# Side-chain replacements in an antibody Fv directed at toxin ParE1/3/4

The site on toxin ParE1/3/4 from Bacillota posed a problem of mixed chemistry. Aliphatic and aromatic side chains lay among acidic residues, arginines and exposed loop backbone, so a binder had to cover nonpolar surface while leaving the neighbouring polar groups with partners or with access to water.

Target sequence: MSGHKVVYSEQAEKDLREIYEYIALTLLEPDIAKGQARRIMDAVVKLHHMPLRHQLYEKEPWRSKGLRVLPVDNYLVFYLPVEKQKTVAVVRIMYGGRNVEEQLLRTDTDK

Starting antibody Fv: VH: QVQLKESGPGLVAPSQSLSITCTVSGFSLTSNGINWVRQPPEKGLEWLGMIFSDGSAAYNSALKSRLSITKDNSKSQVFLKMNSLQTDDTARYYCAMFSFYIDSNYWGQGTLVTVSA VL: NIMMTQSPSSLAVSAGEKVTMSCKSSQSLLFPQAKDDILAWYQQKPGQSPKLLIYWASSRKSGVPDRFTGSGSGTDFTLTINSVQTEDLAVYYCHQYSGRRTFGGGTKLEIK

Modelled complex:
């Protein structure tokens, strides 16, 4: 049980809920929605081990801030390893698209 | 260098099963799903199904009862199995990885499967 | 379950002319979290595998000429070729890539 504690920000929890609700309630595909949410959550749990293994997001200022990207199918999990506290903070979970940078800019990472 | 290559039987008799292997390189099956698409001669594209990063699958609802998609992550291979073939299953079968985050979209060359008595 | 309907099924134009073709979905493709539509356009030239032209309804893939323009949102989408070239002879497919994926029936473009 050694390793990093993995926590979701409020925005990341909302992101995951919105992804689930769109697939389940708008697309009417609840079995696919459940599977996608499970795959994302399972991948996030694994970040307790070696959280620096995934690539830095390549655009500034995020690269210099240490923001890392974990792809899960067509979704991107953005997280910050906080080594001093042995914590991984999941910042955002988004469908990989052209508005990712705009949504990151609206995300408060200074907590 | 993402690459996908289909390998299939070419000719299959009616009522038999089809098995096609997609071998991938340049990306991880644990992070990306793989789609199967077919195209009958002189006709349009038909999505058959996909396998997700965790090995679960989704299928075209009209074909679901005849399809099975599985994979072996360690061999970088995805497998399509289709049962109870009929002559209208004659098509070119593609595997593809659709990634729109970095505007990447990769198709294999496709493999022709002919169902003939 | 999302049906994709393309029209017309075929058309023929002279080189240099403007072409539009339609794609309609049975459900909205606007993904609220992404604030964008989960729709792509493919070009398939004779004897070739399909190639991505447009994704997110209006974003051109790298290397696609700017004469290709995607537009629309929700359930109604349009591909426009502003000045058709002879190499644009192809079948064009729309494709939704949310949950289960679906292709339209295609629009065949011929050059007179």
């Amino acid at each position: 049980m050694s390793g990093h504690k993995v926590v979701y920000s409020e925005q990341a929890e909302k992101d995951l809920r919105e992804i689930y609700e769109y697939i389940a309630l708008t697309l009417l595909e609840p079995d696919i929605a459940k599977g996608q949410a499970r795959r994302i959550m399972d991948a996030v749990v694994k970040l307790h081990h070696m959280p620096l293994r995934h690539q830095l997001y390549e655009k500034e200022p995020w690269r210099s801030k240490g923001l890392r990207v974990l792809p899960v199918d067509n979704y991107l999990v953005f997280y910050l390893p906080v080594e001093k506290q042995k914590t991984v903070a999941v910042v955002r979970i988004m469908y990989g698209g052209r508005n990712v940078e705009e949504q990151l800019l609206r995300t408060d990472t200074d907590k | 260098q993402v690459q996908l290559k289909e390998s299939g039987p070419g000719l299959v008799a009616p009522s038999q099963s089809l098995s096609i292997t997609c071998t991938v390189s340049g990306f991880s099956l644990t992070s990306n799903g793989i789609n199967w698409v077919r195209q009958p001669p002189e006709k349009g594209l038909e999505w058959l199904g996909m396998i997700f990063s965790d090995g679960s699958a989704a299928y075209n609802s009209a074909l679901k009862s005849r399809l099975s998609i599985t994979k072996d992550n360690s061999k970088s291979q995805v497998f399509l199995k289709m049962n109870s073939l009929q002559t209208d299953d004659t098509a070119r079968y593609y595997c593809a990885m659709f990634s729109f985050y970095i505007d990447s979209n990769y198709w294999g060359q496709g493999t022709l499967v002919t169902v003939s008595a | 379950n999302i049906m994709m309907t393309q029209s017309p099924s075929s058309l023929a134009v002279s080189a240099g002319e403007k072409v539009t073709m339609s794609c309609k979905s049975s459900q909205s493709l606007l993904f609220p979290q992404a604030k964008d539509d989960i729709l792509a356009w493919y070009q398939q030239k004779p004897g070739q595998s399909p190639k991505l032209l447009i994704y997110w309804a209006s974003s051109r893939k790298s290397g696609v000429p700017d004469r290709f323009t995607g537009s629309g949102s929700g359930t109604d989408f349009t591909l426009t070729i502003n000045s058709v070239q002879t190499e644009d002879l192809a079948v064009y497919y729309c494709h939704q890539y949310s949950g289960r994926r679906t292709f339209g029936g295609g629009t065949k473009l011929e050059i007179k």

All structures, and all judgements of whether binding rose, fell or held, came from computation rather than measurement.

Each variant was made from the best design so far, called the incumbent, and compared with it. Residues were numbered sequentially along each chain, without an antibody numbering scheme. Binder residues carry the label VH or VL, and residues without either belong to the target.

## 1. VL G99L

The sequence containing VL G99L was predicted to bind the target more tightly than the starting design. In CDR-L3, the glycine had only grazed target Leu27 and Ile32. Leucine rested against both and against Glu29, although VL Phe31 lost its contact with Ile19. The added side chain probably covered nonpolar surface that glycine had left open. This variant became the incumbent.

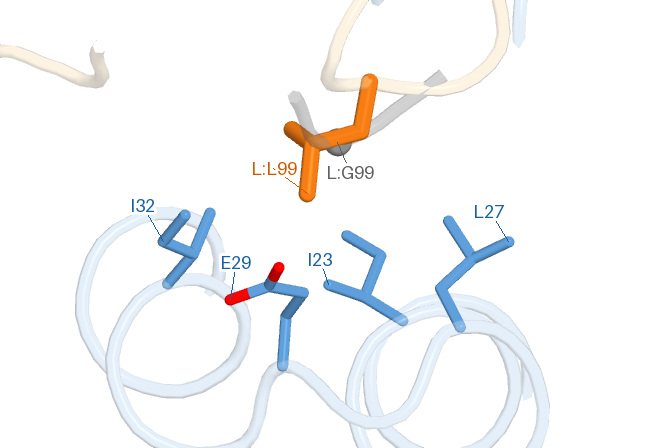
VL G99L with target Ile23, Leu27, Glu29 and Ile32, showing the old side chain in gray, the new one in orange and target residues in blue. Here and below, any dashes link polar atoms that lie close in one sampled model; the discussion ignores those that don't recur across predictions.

## 2. VH F52D

Computationally, the binder carrying VH F52D bound very unfavorably compared with the incumbent. The CDR-H2 phenylalanine had lain against target Arg39 and Asp73, and with aspartate the complex could not be modelled reliably. An acid might have seemed a natural partner for Arg39, but it removed a broad aromatic face and would also have approached the like charge of Asp73. The replacement was dropped.

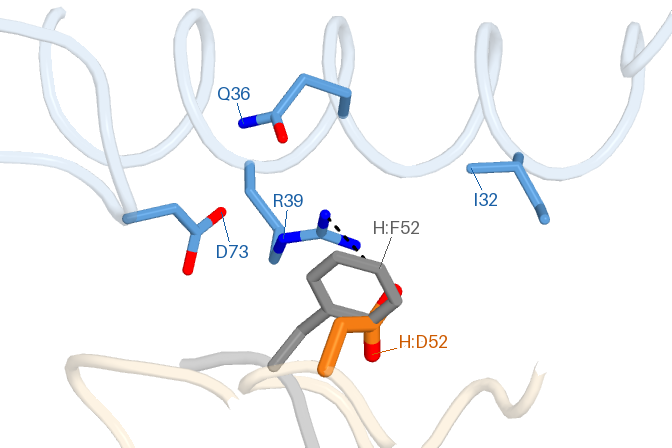
VH F52D with target Ile32, Gln36, Arg39 and Asp73.

## 3. VH F98Y

Introduced into the binder, VH F98Y compromised the predicted affinity and was not kept. Both rings at this CDR-H3 position made only marginal contact with target Asn74, while elsewhere VL Ser98 lost its contact with Leu27. The added hydroxyl found no target partner, but the local contacts did not explain the decline.

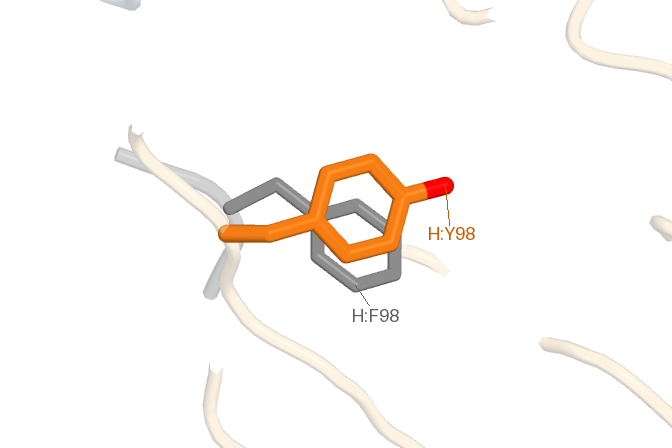
VH F98Y, with no target residue near enough to be drawn.

## 4. VL S98T

Modelled binding strength for the VL S98T variant seemed level with the incumbent. Threonine met target Leu27 as the CDR-L3 serine had, and VH Tyr101 gained a contact with Val69. The extra methyl group was apparently tolerated without benefit, and serine was retained.

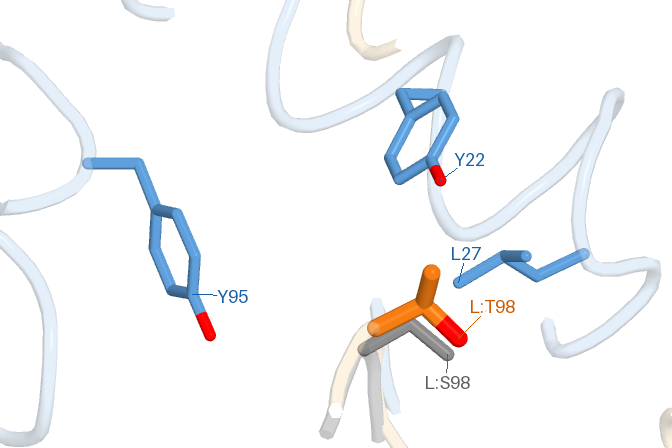
VL S98T with target Tyr22, Leu27 and Tyr95.

## 5. VH F98E

As for VH F98E, the binder was predicted to hold the target more loosely. Glutamate made closer contact with target Asn74 than phenylalanine had and hydrogen-bonded to it, and the backbone of VL Lys35 gained a bond to Asn99. New hydrogen bonds thus did not ensure a better design. Since tyrosine had also fared worse, this position may have preferred a wholly nonpolar ring, perhaps to support the loop. Phenylalanine stayed.

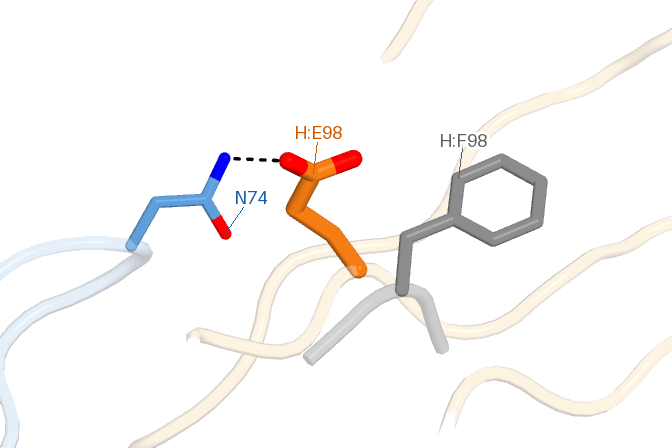
VH F98E with target Asn74.

## 6. VH S31I and VL F31I

The variant combining VH S31I and VL F31I showed reduced computed binding and was set aside. In CDR-H1, isoleucine kept the serine's main-chain hydrogen bond with target Asp73 and added contact with Pro71. In CDR-L1, isoleucine still touched Tyr22 and Tyr95, as phenylalanine had, and elsewhere VL Leu99 reached Ile23. An aromatic ring may have suited those tyrosines better, but neither replacement was tested alone and the contacts revealed no clear cause.

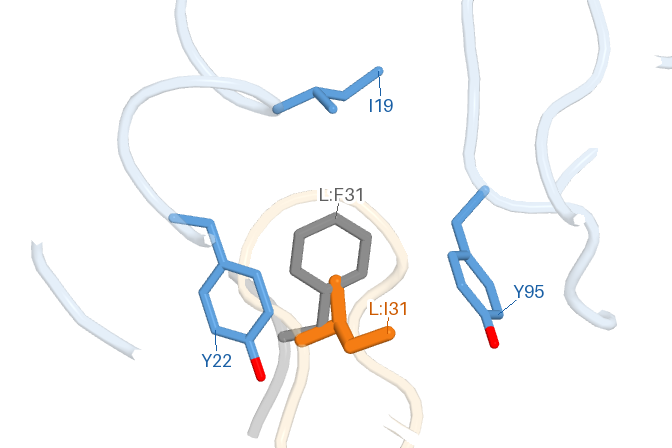
VL F31I with target Ile19, Tyr22 and Tyr95.

## 7. VL L99F

The sequence containing VL L99F was expected to bind the target more loosely. Phenylalanine kept contact with target Ile32 and reached Ile23, but gave up the leucine's contacts with Leu27 and Glu29. VL Ser98 also left Leu27, and VH Ser31 lost its backbone bond with Asp73. The larger, rigid ring probably fitted this patch less well and disturbed the seating of other loops. Leucine was retained.

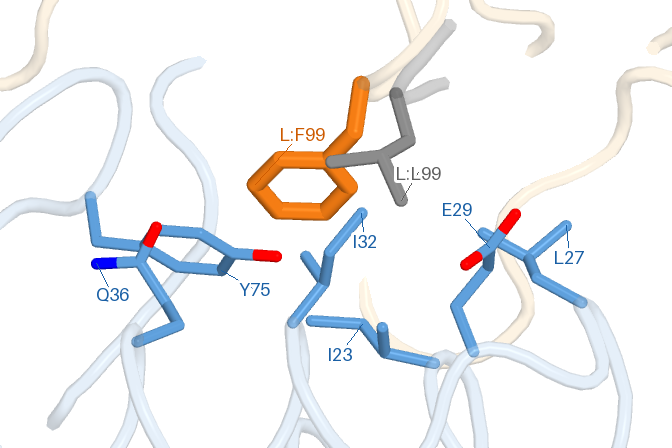
VL L99F with target Ile23, Leu27, Glu29, Ile32, Gln36 and Tyr75.

## 8. VH F52Y and VH A58R

Computationally, the binder carrying VH F52Y and VH A58R bound far less favorably than the incumbent. In CDR-H2, the phenylalanine had contacted target Arg39 and Asp73, while the alanine had just reached Ile32. The variant gave no dependable bound arrangement and was discarded. Both replacements added bulk and polarity, so crowding was plausible, but their effects could not be separated.

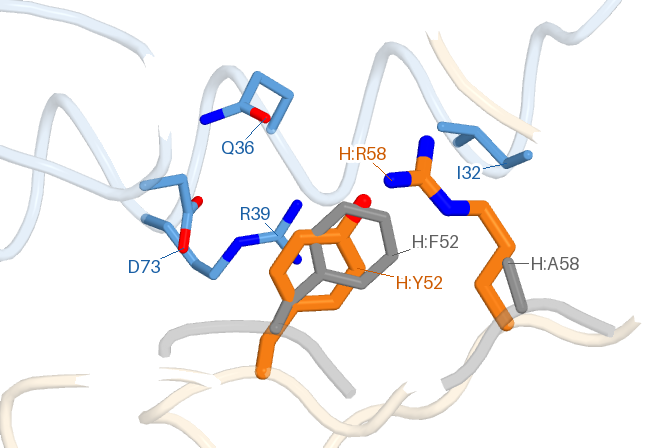
VH F52Y and VH A58R with target Ile32, Gln36, Arg39 and Asp73.

## 9. VL Q33R

Introduced into the binder, VL Q33R conserved the predicted affinity. The CDR-L1 glutamine had touched target Ile19, hydrogen-bonded to the backbone of Ile93 and Tyr95, and bonded through its own backbone to Gln103. Arginine exchanged these for a salt bridge with Glu18.

Nearby, VL Trp56 gained a bond to the Gly97 backbone, VL Ala34 lost its bond to Asn99, and VL Lys35 no longer lay near the like charge of Arg106. Gains and losses apparently cancelled, and the incumbent stood.

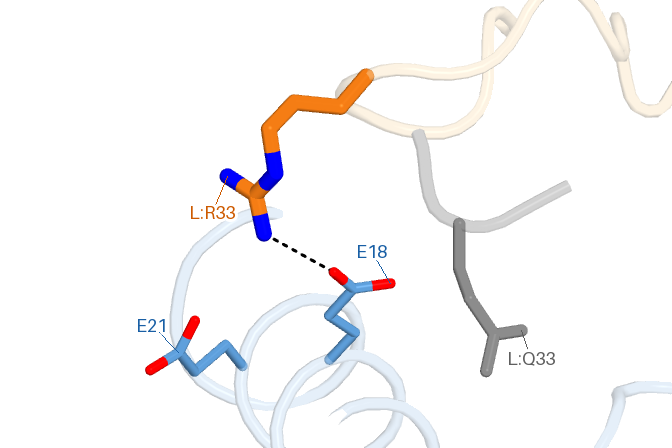
VL Q33R with target Glu18 and Glu21, the old binder superimposed on the new pose.

## 10. VH A58Y

Modelled binding strength for the VH A58Y variant seemed far lower than for the incumbent. Tyrosine lay against target Ile32, which alanine had scarcely reached, so the contacts alone did not account for the large decline. One possibility was that this part of CDR-H2 needed a small residue, consistent with the earlier pair that placed arginine here. Alanine was kept.

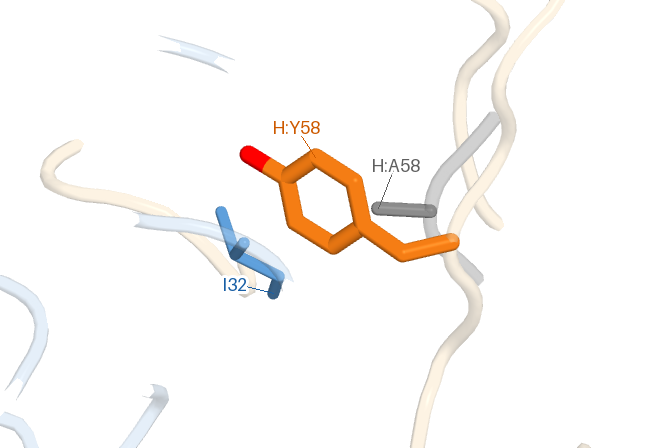
VH A58Y with target Ile32.

## 11. VH F52H

With VH F52H, the binder was predicted to hold the target much more loosely. No trustworthy model emerged to show what became of the phenylalanine's contacts with target Arg39 and Asp73. Histidine offered a smaller, more polar ring, so aromatic character alone appeared insufficient. Together with the aspartate and tyrosine variants, this suggested a need for a nonpolar ring, and phenylalanine remained.

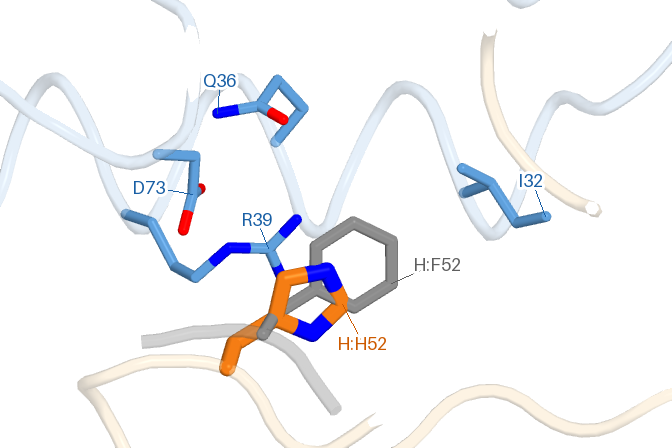
VH F52H with target Ile32, Gln36, Arg39 and Asp73.

## 12. VL F31Y and VL Q33N

The variant combining VL F31Y and VL Q33N showed improved computed binding. Tyrosine preserved the phenylalanine's contacts with target Tyr22 and Tyr95 and added Arg98. The shorter asparagine lacked the glutamine's hydrogen bonds in this model and only brushed Glu18 and Arg98.

The surroundings also rearranged. VL Asp36 traded its salt bridge with Arg98 for a bond to the Asn99 backbone, VL Ala34 lost its bond to Asn99, and VL Trp56 left Tyr95 and bonded to the Gly97 backbone. CDR-L1 may have fitted better as a whole, but neither replacement could be credited individually. Both were carried forward in the new incumbent.

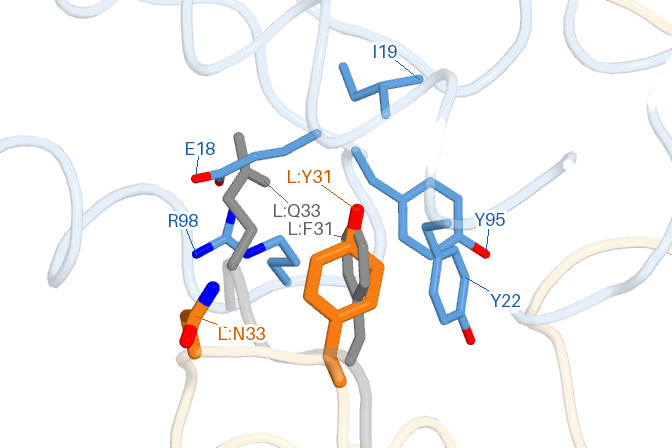
VL F31Y and VL Q33N with target Glu18, Ile19, Tyr22, Tyr95 and Arg98, the old binder superimposed on the new pose.

## 13. VL S98E and VL L99F

The sequence containing VL S98E and VL L99F was predicted to bind more loosely and was not adopted. Glutamate kept the serine's contact with target Leu27 but lost Tyr22, and phenylalanine again exchanged Leu27 and Glu29 for Ile23. Although VL Asp36 regained its salt bridge with Arg98, VH Ser31, VH Phe52 and VH Ser53 all lost interactions with Asp73. The resemblance to VL L99F alone suggested that the ring contributed, while the effect of glutamate stayed unresolved.

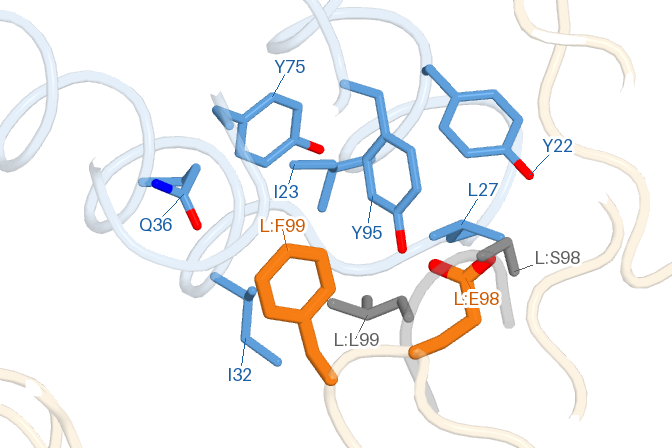
VL S98E and VL L99F with target Tyr22, Ile23, Leu27, Ile32, Gln36, Tyr75 and Tyr95.

## 14. VL S98V

Computationally, the binder carrying VL S98V bound unfavorably compared with the incumbent. Valine touched target Tyr22 and Leu27 as serine had, but the binder shifted on the target. VL Tyr31 and VL Asn33 gained hydrogen bonds to Tyr75 and Glu18, respectively. Meanwhile, VH Ser31 and VH Ser53 lost backbone bonds to Asp73, and VH Asp54 lost its salt bridge with Arg39.

The VH losses probably outweighed the VL gains. Similarly shaped threonine had been tolerated in an earlier incumbent, hinting that a hydroxyl mattered here. Serine stayed.

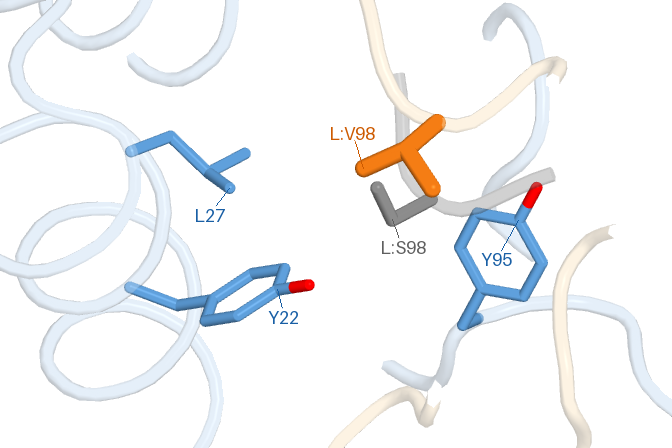
VL S98V with target Tyr22, Leu27 and Tyr95.

## 15. VL D36Y and VL R100E

Introduced together, VL D36Y and VL R100E severely compromised the predicted affinity. The CDR-L1 aspartate had contacted target Arg98 and bonded to the Asn99 backbone, while the CDR-L3 arginine had formed a salt bridge with Glu29. The variant could not be placed on the target with confidence and was rejected. Removing an acid beside Arg98 and introducing one beside Glu29 plausibly spoiled the charge match, though the share of each was unknown.

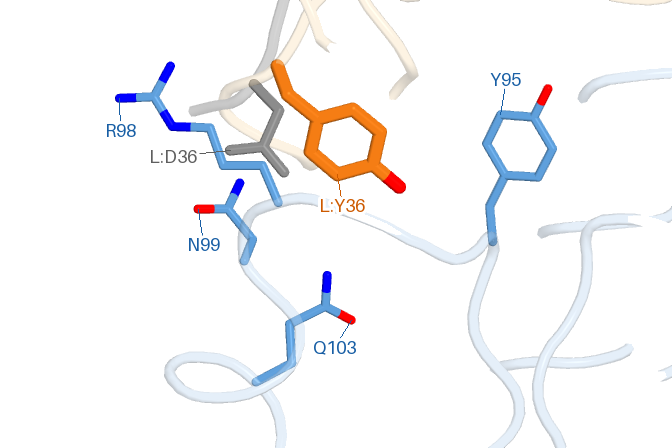
VL D36Y with target Tyr95, Arg98, Asn99 and Gln103.

## 16. VL L30Y

Modelled binding strength for the VL L30Y variant seemed higher than for the incumbent. The CDR-L1 leucine had made no consistent target contact, and tyrosine only skimmed Tyr22. Its neighbour VL Tyr31 left Arg98 and settled against Tyr75 with a hydrogen bond, while VH Tyr101 gained contact with Gly96. VH Phe100 lost contact with Pro71, and VL Asp36 lost its bond to the Asn99 backbone. The benefit was probably indirect, arising from how the loop sat. This variant became the incumbent.

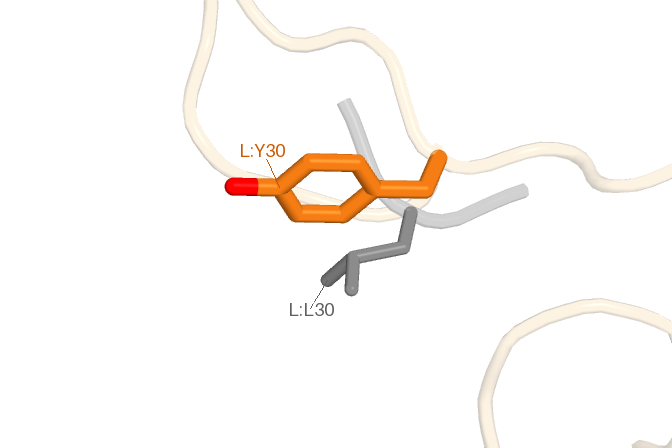
VL L30Y, with no target residue near enough to be drawn.

## 17. VH N32I

With VH N32I, the binder was predicted to hold the target about as tightly as the incumbent did. The CDR-H1 asparagine had made glancing contact with target Asp73, and isoleucine was similarly peripheral to Asp73 and Asn74. Elsewhere, VL Ser98 gained contact with Leu27. Neither side chain appeared to contribute much directly, and asparagine was retained.

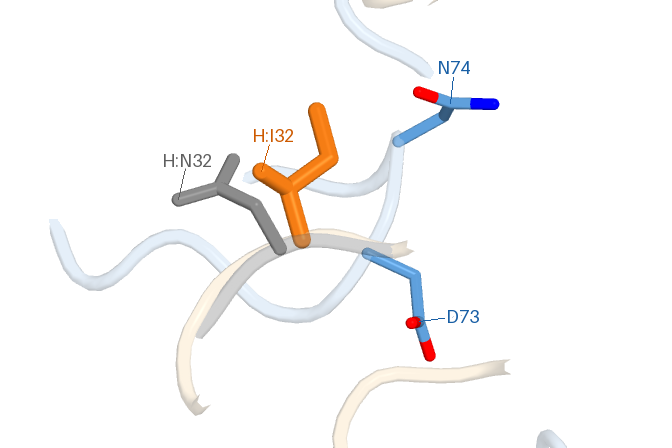
VH N32I with target Asp73 and Asn74.

## The resulting design

The best design was variant 16, which carried VL L30Y, VL F31Y, VL Q33N and VL G99L with VH unchanged. Its predicted binding was far better than that of the starting Fv, and its interface was modelled with confidence. In this model VL Asn33 lay against target Glu18, Ile19 and Met94 and made the hydrogen bonds that glutamine had originally made, so its sparse contacts in variant 12 were not a fixed feature.

Final sequence: VH: QVQLKESGPGLVAPSQSLSITCTVSGFSLTSNGINWVRQPPEKGLEWLGMIFSDGSAAYNSALKSRLSITKDNSKSQVFLKMNSLQTDDTARYYCAMFSFYIDSNYWGQGTLVTVSA VL: NIMMTQSPSSLAVSAGEKVTMSCKSSQSLYYPNAKDDILAWYQQKPGQSPKLLIYWASSRKSGVPDRFTGSGSGTDFTLTINSVQTEDLAVYYCHQYSLRRTFGGGTKLEIK

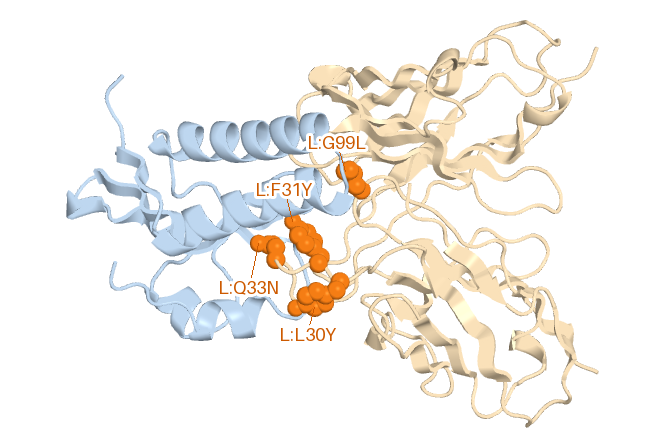
The whole final complex, with the target in pale blue, the binder in pale orange and side chains that differ from the start as orange spheres.

## What the target wanted from a binder

In VL, the predictions favored leucine at position 99, over either glycine or phenylalanine, to cover target Leu27 and Ile32. In CDR-L1 they favored VL Tyr31 among Tyr22, Tyr75 and Tyr95, paired with a short amide at VL 33 near exposed target backbone. Tyrosine at VL 30 helped despite little direct contact. VL Trp56, never varied, lay along Tyr95, Gly97 and Arg98.

In VH, they favored keeping the nonpolar ring of VH Phe52 against Arg39 and Asp73, a small residue at VH 58 and phenylalanine at VH 98. Opposite charges met across the interface, with VH Asp54 at Arg38 and Arg39, VL Asp36 at Arg98, and VL Arg100 at Glu29, although none of these residues was replaced alone.

The predictions disfavored more polar side chains at VH 52 and VH 98, bulk at VH 58, valine in place of a small hydroxyl-bearing residue at VL 98, and joint replacement of VL Asp36 and VL Arg100. Variants that lost the VH backbone bonds to Asp73 consistently fared worse. Added contacts were by themselves a poor guide, and the favored designs improved the fit of VL while preserving the hold of VH on Arg39 and Asp73.